An exposed phenylalanine sits on a helix of the target, a DM2 domain-containing protein, with lysines and glutamates around it and a loop nearby. The binder is a nanobody directed at this patch. All structures and effects on binding here come from computation, with nothing measured at the bench.

Target sequence: MSFETIQAEITALRADVKALTKLVRKVKSTQEDPTGEKAKERAANNGFNRKQEVTPKLREFLGLAEGELISRSEVTKFINKYITEKGLKHPDNGRQLILDEKLKDLLQPPADVVVTYLNLQKYLSPHYVKKA

Starting nanobody: QVQLVESGGGLVQAGGSLRLSCTASGRTSSIFQVAWFRQAPGKERDRVSAILWESGSTWYHDSVKGRFTISRDNAKNTVYLQMNSLKPEDTAVYYCAAAPIPYNIDSPAGAYWGQGTQVTVSS

This is the structural model for those sequences.
Amino acid sequence: MSFETIQAEITALRADVKALTKLVRKVKSTQEDPTGEKAKERAANNGFNRKQEVTPKLREFLGLAEGELISRSEVTKFINKYITEKGLKHPDNGRQLILDEKLKDLLQPPADVVVTYLNLQKYLSPHYVKKA
Amino acid sequence: QVQLVESGGGLVQAGGSLRLSCTASGRTSSIFQVAWFRQAPGKERDRVSAILWESGSTWYHDSVKGRFTISRDNAKNTVYLQMNSLKPEDTAVYYCAAAPIPYNIDSPAGAYWGQGTQVTVSS
């Protein structure tokens, strides 16, 4: 058996050990989180996806029951859908919004501010109830 | 327009179980929330449970927490209410309602309602 043959076998063994190590790590991760619940808990604790209380005004706008929790991402989806269904996009600039009376009452932007998809979250922010 | 059809009501003994179904048809893409209401004789219609259409977030009235489970089958446009450990006080006509976007909270006609299904729990 030549030196080159022995080196090739050592290289193959190292590759196999690396592959086996990767597989063992995957199996261990699956055993420690078999349902993916730890991964789901981390995603649920993301600040944008975390479910929280909203002000009575936002709750009423969304049609939620008292005590019903909702995430910032869910509110954003509702508002985006509301904008589309009510035709509230500016006809010449799709980034700008022309608020109806209900959205004006909810968001209460300053008179000199044009509300856009980019700054919308700023005016929604007061409606998320902060934890103590 | 959204049409809702409830099914699964009936007579059951206390401690038993029933599963209600609410199947939506029409412009279901506009639905934001589906809720179950119930109305017992001589009482006002009460909200029992709700589910947000896209996210699946659920809500339960305190009187049914731990006993009722709301769920959605997206492929069938159907919302279920699994009712376990039923009590005589759960006896009512159960309605499903769909809240579309835009929802008009100032008008009951802004939501779509099913015709209701009777649930009777005998002692």
């Amino acid at each position: 058996m030549s030196f080159e043959t022995i080196q090739a076998e050592i290289t193959a063994l190292r590759a196999d050990v690396k592959a086996l190590t990767k597989l063992v790590r995957k199996v261990k991760s699956t055993q420690e989180d078999p349902t993916g619940e730890k991964a789901k808990e981390r995603a649920a604790n993301n600040g944008f996806n975390r479910k929280q209380e909203v002000t009575p005004k936002l709750r009423e706008f969304l049609g939620l029951a008292e005590g019903e929790l909702i995430s910032r991402s869910e509110v954003t989806k509702f508002i985006n859908k509301y904008i589309t269904e009510k035709g509230l996009k500016h006809p010449d600039n799709g980034r700008q919004l022309i608020l109806d009376e209900k959205l004006k009452d909810l968001l209460q932007p300053p008179a000199d501010v044009v509300v856009t998809y980019l700054n919308l979250q700023k005016y929604l922010s007061p409606h998320y109830v902060k934890k103590a | 327009q959204v049409q809702l059809v409830e099914s699964g009501g009936g007579l059951v003994q206390a401690g038993g179980s029933l599963r209600l179904s609410c199947t939506a048809s029409g412009r279901t893409s506009s639905i934001f929330q589906v809720a179950w209401f119930r109305q017992a004789p001589g009482k006002e219609r009460d909200r029992v449970s709700a589910i947000l259409w896209e996210s699946g977030s659920t809500w339960y009235h305190d009187s049914v927490k731990g006993r009722f489970t709301i769920s959605r089958d997206n492929a069938k446009n159907t919302v279920y209410l699994q009712m376990n450990s039923l009590k005589p006080e759960d006896t009512a006509v159960y309605y499903c309602a769909a809240a579309p976007i835009p929802y008009n909270i100032d008008s009951p006609a802004g939501a779509y309602w099913g015709q209701g299904t009777q649930v009777t729990v005998s002692s």

Numbering runs sequentially along each chain, not by an antibody scheme. Every substitution is in the nanobody, and each variant is compared with the template, the best design so far.

## Variant 1

What comes of glutamate in place of Phe32, proline in place of Leu52 and isoleucine in place of Asn104? The combination is computed to be unfavorable. Phe32 rests against target Phe78 and Leu52 against target Ile70, while Asn104 has no steady partner. The variant cannot be placed reliably, perhaps because charge and a rigid backbone disturb those greasy contacts.

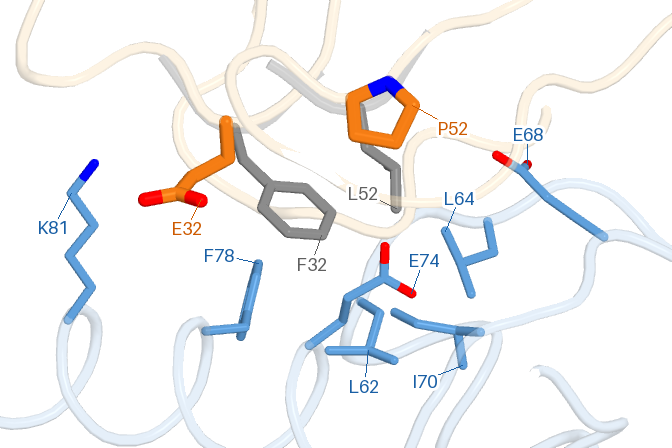
Pro52 and Glu32 overlaid on the template's pose near target Ile70 and Phe78, with old side chains gray, new ones orange and target residues blue. In every panel, a dashed line is a polar contact in that particular model; the text goes by what most predictions agree on, which may be fewer bonds.

## Variant 2

How about tyrosine in place of Phe32 and phenylalanine in place of Leu52? This pair is computed to be unfavorable. Both keep rings or hydrophobic bulk available for target Phe78 and Ile70, yet the modelled pose is uncertain, and the old contacts do not explain why.

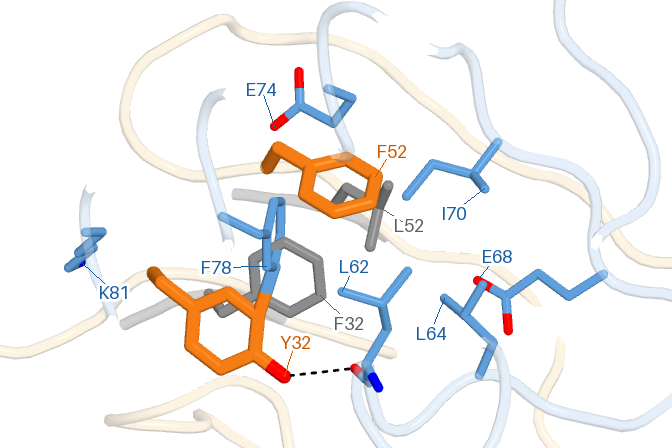
Tyr32 and Phe52 near target Ile70 and Phe78.

## Variant 3

What does CDR3 make of glycine in place of Asn104 and tyrosine in place of Gly110? The computed effect is unfavorable. Neither original residue touches the target steadily, and the variant lacks a dependable pose, leaving the cause open.

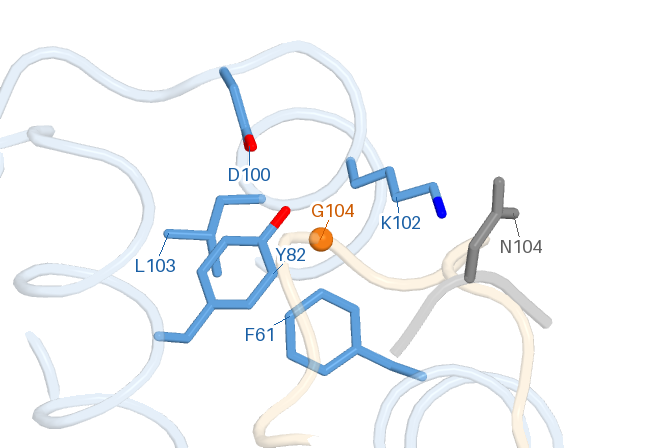
Gly104 overlaid on the template's pose near target Phe61 and Lys102.

## Variant 4

What follows from tryptophan in place of Ser57, lysine in place of Trp59 and glutamate in place of Asp106? Together they are computed to be unfavorable, with no trustworthy pose. Ser57 hydrogen-bonds to target Lys51 and Glu74, Trp59 lies against target Ala65 and Glu68, and Asp106 has no steady partner. Losing the small hydroxyl or the broad ring could be responsible.

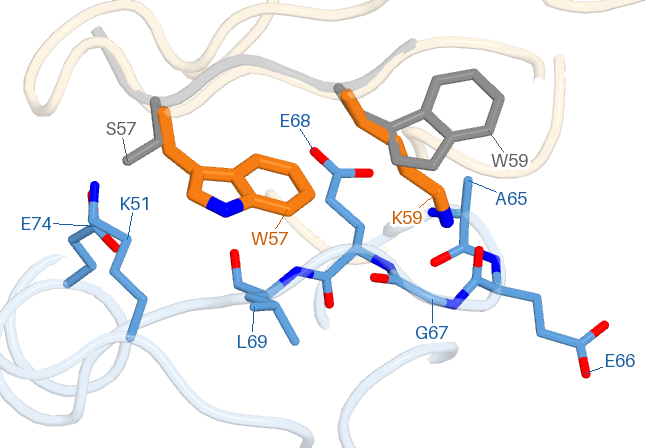
Trp57 and Lys59 overlaid on the template's pose near target Lys51, Ala65, Glu68 and Glu74.

## Variant 5

And proline in place of Ala50, aspartate in place of Ser55 and threonine in place of Pro102? These are computed to be unfavorable, and the pose is unresolved. Ala50 only grazes target Glu68, but Ser55 hydrogen-bonds to target Glu74, which aspartate might repel. Pro102's contacts with target Tyr82, Glu85 and Lys86 are also at stake.

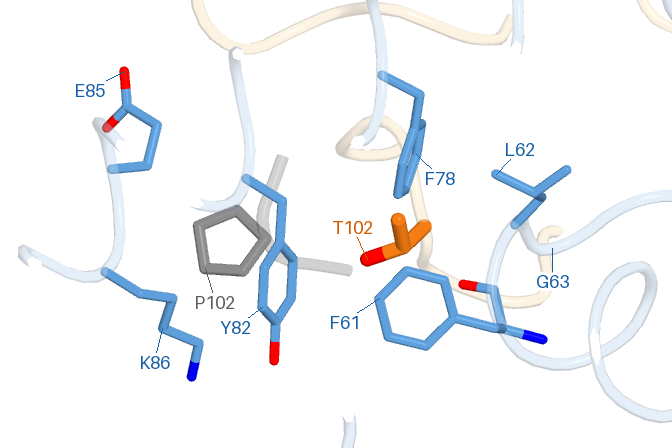
Thr102 overlaid on the template's pose near target Tyr82, Glu85 and Lys86.

## Variant 6

How does the design fare with tyrosine in place of Phe32, histidine in place of Ser55 and threonine in place of Ile105? The set is computed to be unfavorable. Phe32 meets target Phe78, and Ile105 just brushes target Gly63. Histidine may be too bulky for Ser55's spot beside target Glu74, though without a credible pose that is conjecture.

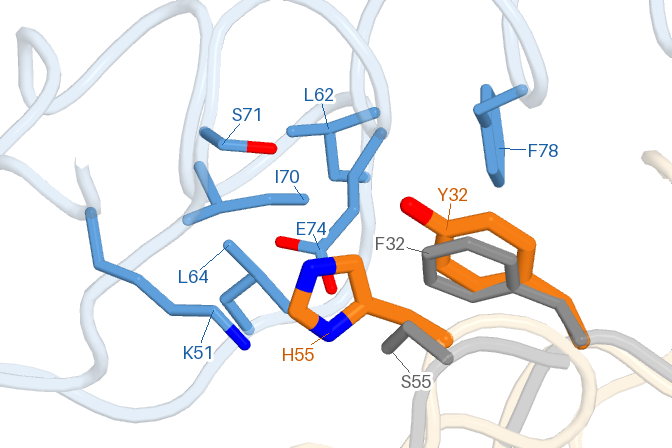
Tyr32 and His55 overlaid on the template's pose near target Glu74 and Phe78.

## Variant 7

What about phenylalanine in place of Leu52 and histidine in place of Trp59? For this CDR2 pair, the computed result is unfavorable and the pose uncertain. Leu52 touches target Ile70, and histidine probably covers target Ala65 and Glu68 less well than tryptophan does.

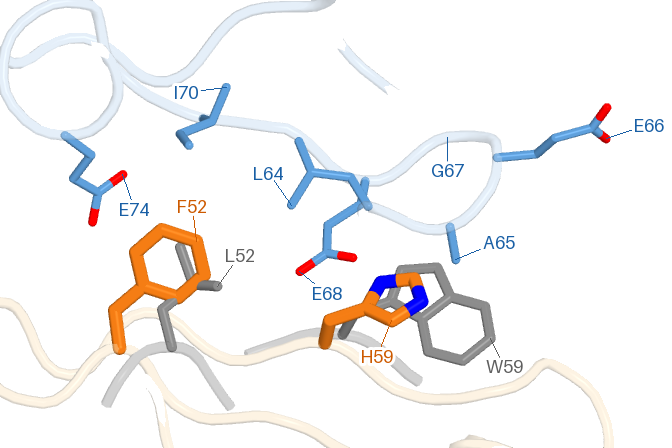
Phe52 and His59 near target Ala65, Glu68 and Ile70.

## Variant 8

What happens with phenylalanine in place of Trp59 and threonine in place of Ile105? The variant is computed to be unfavorable and has no reliable placement. Since Ile105 hardly reaches target Gly63, suspicion falls on the smaller ring facing target Ala65 and Glu68.

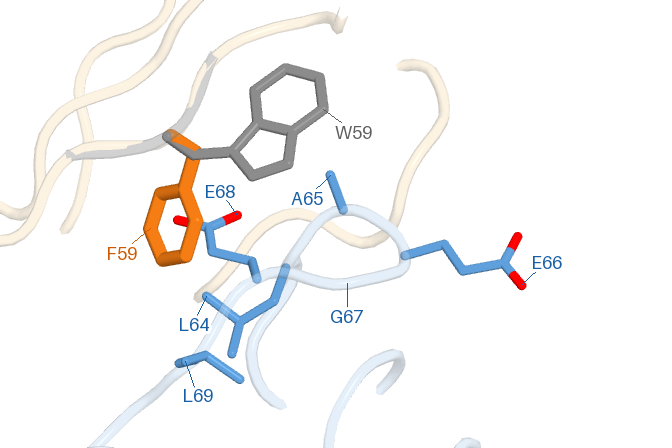
Phe59 overlaid on the template's pose near target Ala65 and Glu68.

## Variant 9

What results from arginine in place of Gln33, threonine in place of Ser55 and threonine in place of Ile105? The trio is computed to be favorable and becomes the template.

Gln33 only skims the target's loop. Arg33, longer and positive, hydrogen-bonds to the backbone of target Gly63, leans on Leu64 and forms a salt bridge with Glu68, which nanobody Arg47 gives up. Thr55 keeps the hydrogen bond to target Glu74 and adds contact with Lys77. Thr105 stays peripheral, grazing target Glu60. Arg33 is a plausible contributor, but its effect is not isolated.

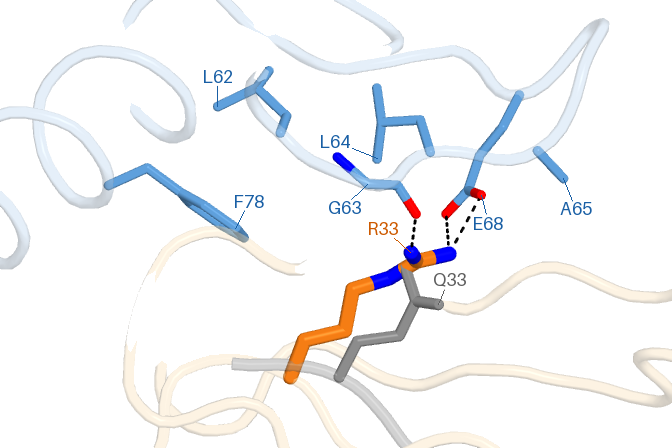
Arg33 near target Gly63, Leu64 and Glu68.

## Variant 10

How do threonine in place of Ser30 and phenylalanine in place of Tyr103 compare? They are computed to be about neutral, so the template stays. Either residue at 30 just brushes target Lys81 and Glu85. Phe103 extends Tyr103's contact with target Gly63 to Phe61, Leu62 and Phe78, but nanobody Arg47 loses a hydrogen bond to the Gly63 backbone, possibly offsetting that gain.

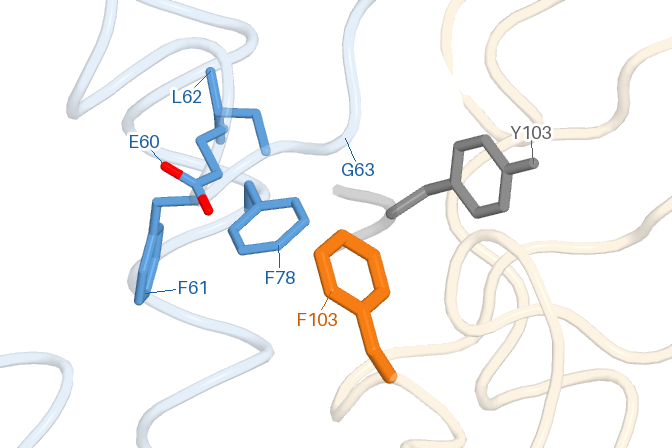
Phe103 near target Phe61, Leu62, Gly63 and Phe78, with the template overlaid on the new pose.

## Variant 11

What of tyrosine in place of Phe32 with glutamine in place of Arg33? This is computed to be strongly unfavorable, with no dependable pose. Tyrosine retains a ring for target Phe78, but glutamine cannot replace the salt bridge to target Glu68, the likelier loss.

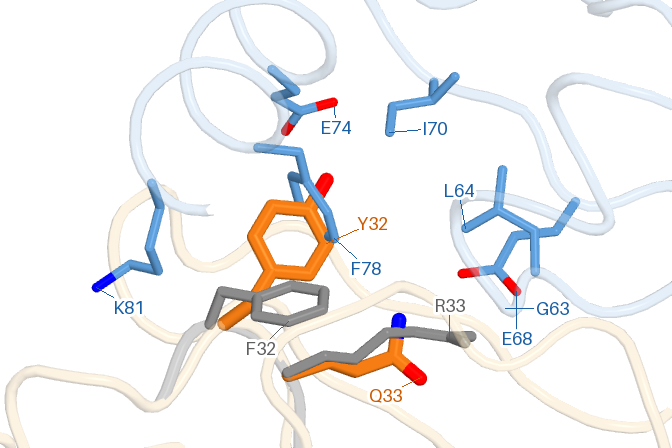
Tyr32 and Gln33 overlaid on the template's pose near target Glu68 and Phe78.

## Variant 12

What about threonine in place of Arg33 and isoleucine in place of Pro102? The computed effect is sharply unfavorable, and the pose is unresolved. Threonine lacks arginine's reach and charge toward target Gly63, Leu64 and Glu68. Removing proline may also loosen CDR3 where it meets target Tyr82.

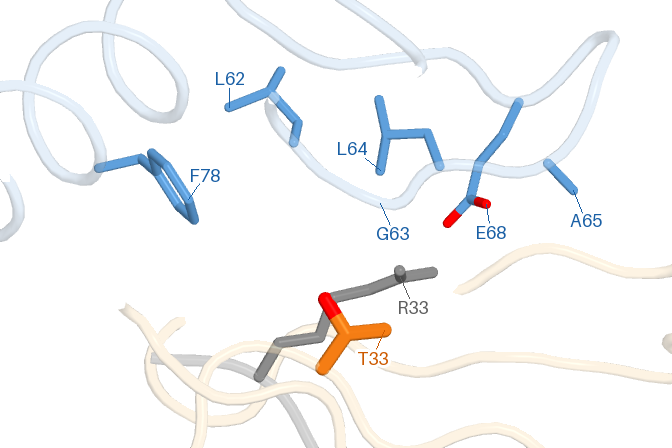
Thr33 near target Gly63, Leu64 and Glu68.

## Variant 13

Where do glutamine in place of Leu52, glycine in place of Ser57 and phenylalanine in place of Pro102 lead? They are computed to be highly unfavorable, leaving no credible pose. The originals touch target Ile70 and Glu74, hydrogen-bond to Lys51 and Glu74, and meet Tyr82, respectively. Any of these losses could matter.

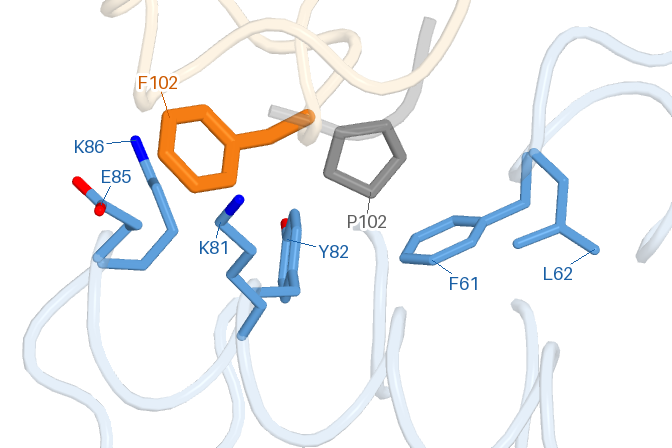
Phe102 near target Tyr82, Glu85 and Lys86.

## Variant 14

What comes of tyrosine in place of Phe32 and glycine in place of Asn104? The pair is computed to be strongly favorable and is carried forward.

Tyr32 keeps the contact with target Phe78, adds one with Leu62 and hydrogen-bonds to that leucine's backbone, presumably through its hydroxyl. Asn104 grazes target Lys102, whereas Gly104 skims target Glu60 through Gly63. Nanobody Thr55 gains target Phe78 as Leu52 leaves target Glu74. Both substitutions appeared in unfavorable variants, so their value seems to depend on the surrounding sequence.

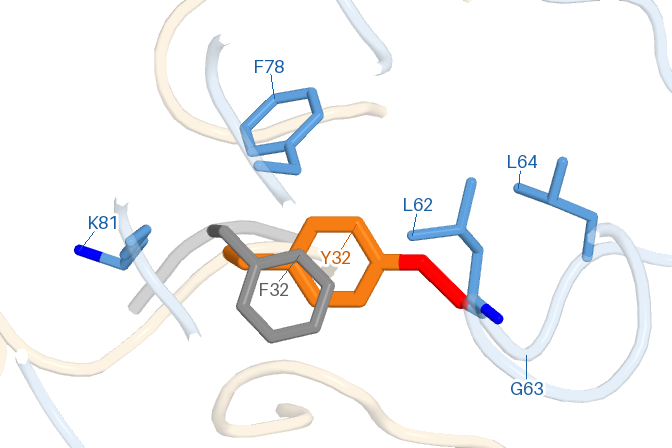
Tyr32 near target Leu62 and Phe78.

## Variant 15

And phenylalanine in place of Leu52 with tyrosine in place of Gly110? This combination is computed to be favorable, making it the new template.

Leu52 touches target Ile70 and Phe78, while Phe52 keeps only Phe78, ring against ring. Position 110 has no steady partner before or after. Nanobody Pro102 gains target Phe78, and Tyr103 forms a backbone-to-backbone hydrogen bond with target Phe61. Arg33 lets go of target Gly63 and Leu64, and Arg47 of target Ala65. The gain may reflect a general resettling, since both substitutions fared poorly in other company.

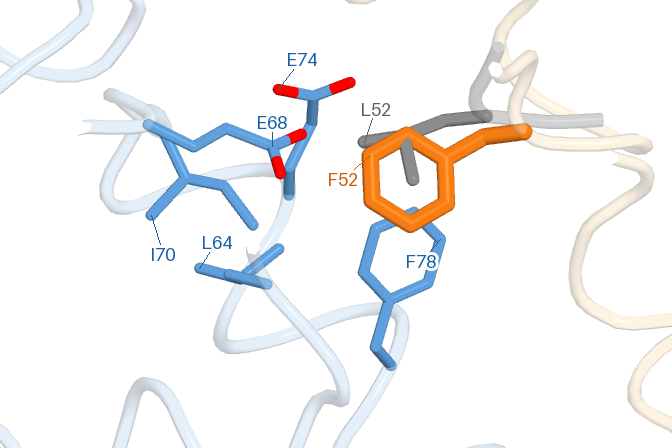
Phe52 near target Ile70 and Phe78.

## Variant 16

What follows from methionine in place of Thr55 and glutamate in place of Ser57? They are computed to be markedly unfavorable, with no reliable pose. Both hydroxyls bonding to target Glu74 disappear, and Thr55's fit against target Lys77 and Phe78 is put at risk. Glutamate could pair with target Lys51, but probably repels Glu74.

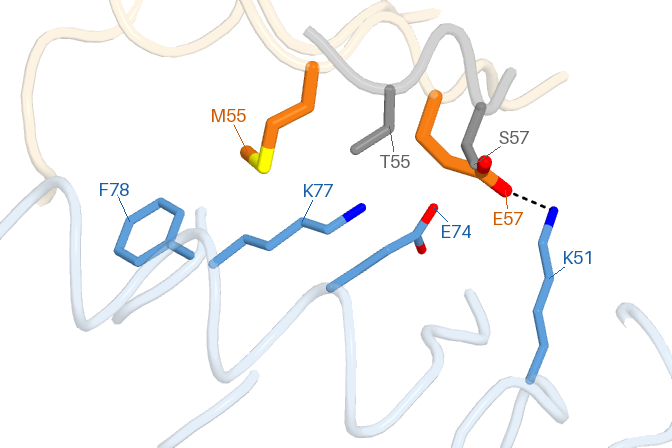
Met55 and Glu57 near target Lys51, Glu74, Lys77 and Phe78.

## What the predictions favor

The best design is variant 15, carrying Tyr32, Arg33, Phe52, Thr55, Gly104, Thr105 and Tyr110. It is computed to be far more favorable than the start, although its modelled interface is only moderately certain.

Its sequence: QVQLVESGGGLVQAGGSLRLSCTASGRTSSIYRVAWFRQAPGKERDRVSAIFWETGSTWYHDSVKGRFTISRDNAKNTVYLQMNSLKPEDTAVYYCAAAPIPYGTDSPAYAYWGQGTQVTVSS

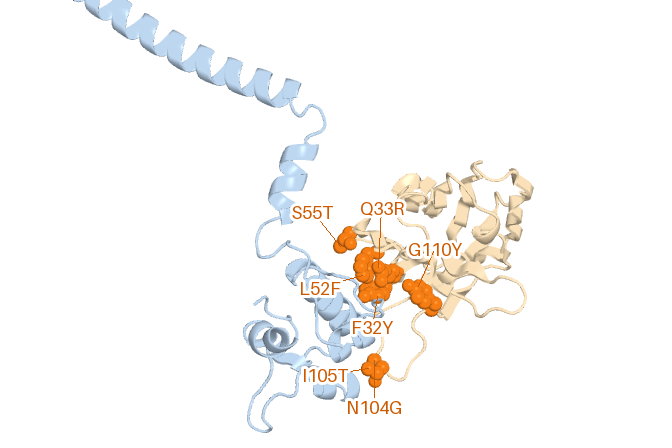
The final complex, with the target pale blue, the nanobody pale orange and side chains that differ from the start as orange spheres.

The predictions favor surrounding target Phe78 with rings: the nanobody's Tyr32, Phe52 and Pro102. The target's backbone offers hydrogen bonds, at Leu62 to Tyr32, at Phe61 to Tyr103 and at Gly63 to Arg47. Small hydroxyl side chains at nanobody positions 55 and 57 suit target Glu74, and Trp59 covers target Ala65 and Glu68. Opposite charges complete the interface, with nanobody Arg33, Arg27, Glu54 and Asp106 meeting target Glu68, Glu85, Lys77 and Lys102, respectively.

They argue against bulky or acidic residues at 55 and 57, glycine at 57, and replacing Arg33, Trp59 or Pro102. These lessons all rest on combined substitutions, so retest an aromatic change at 32 or 52 whenever its neighbors change.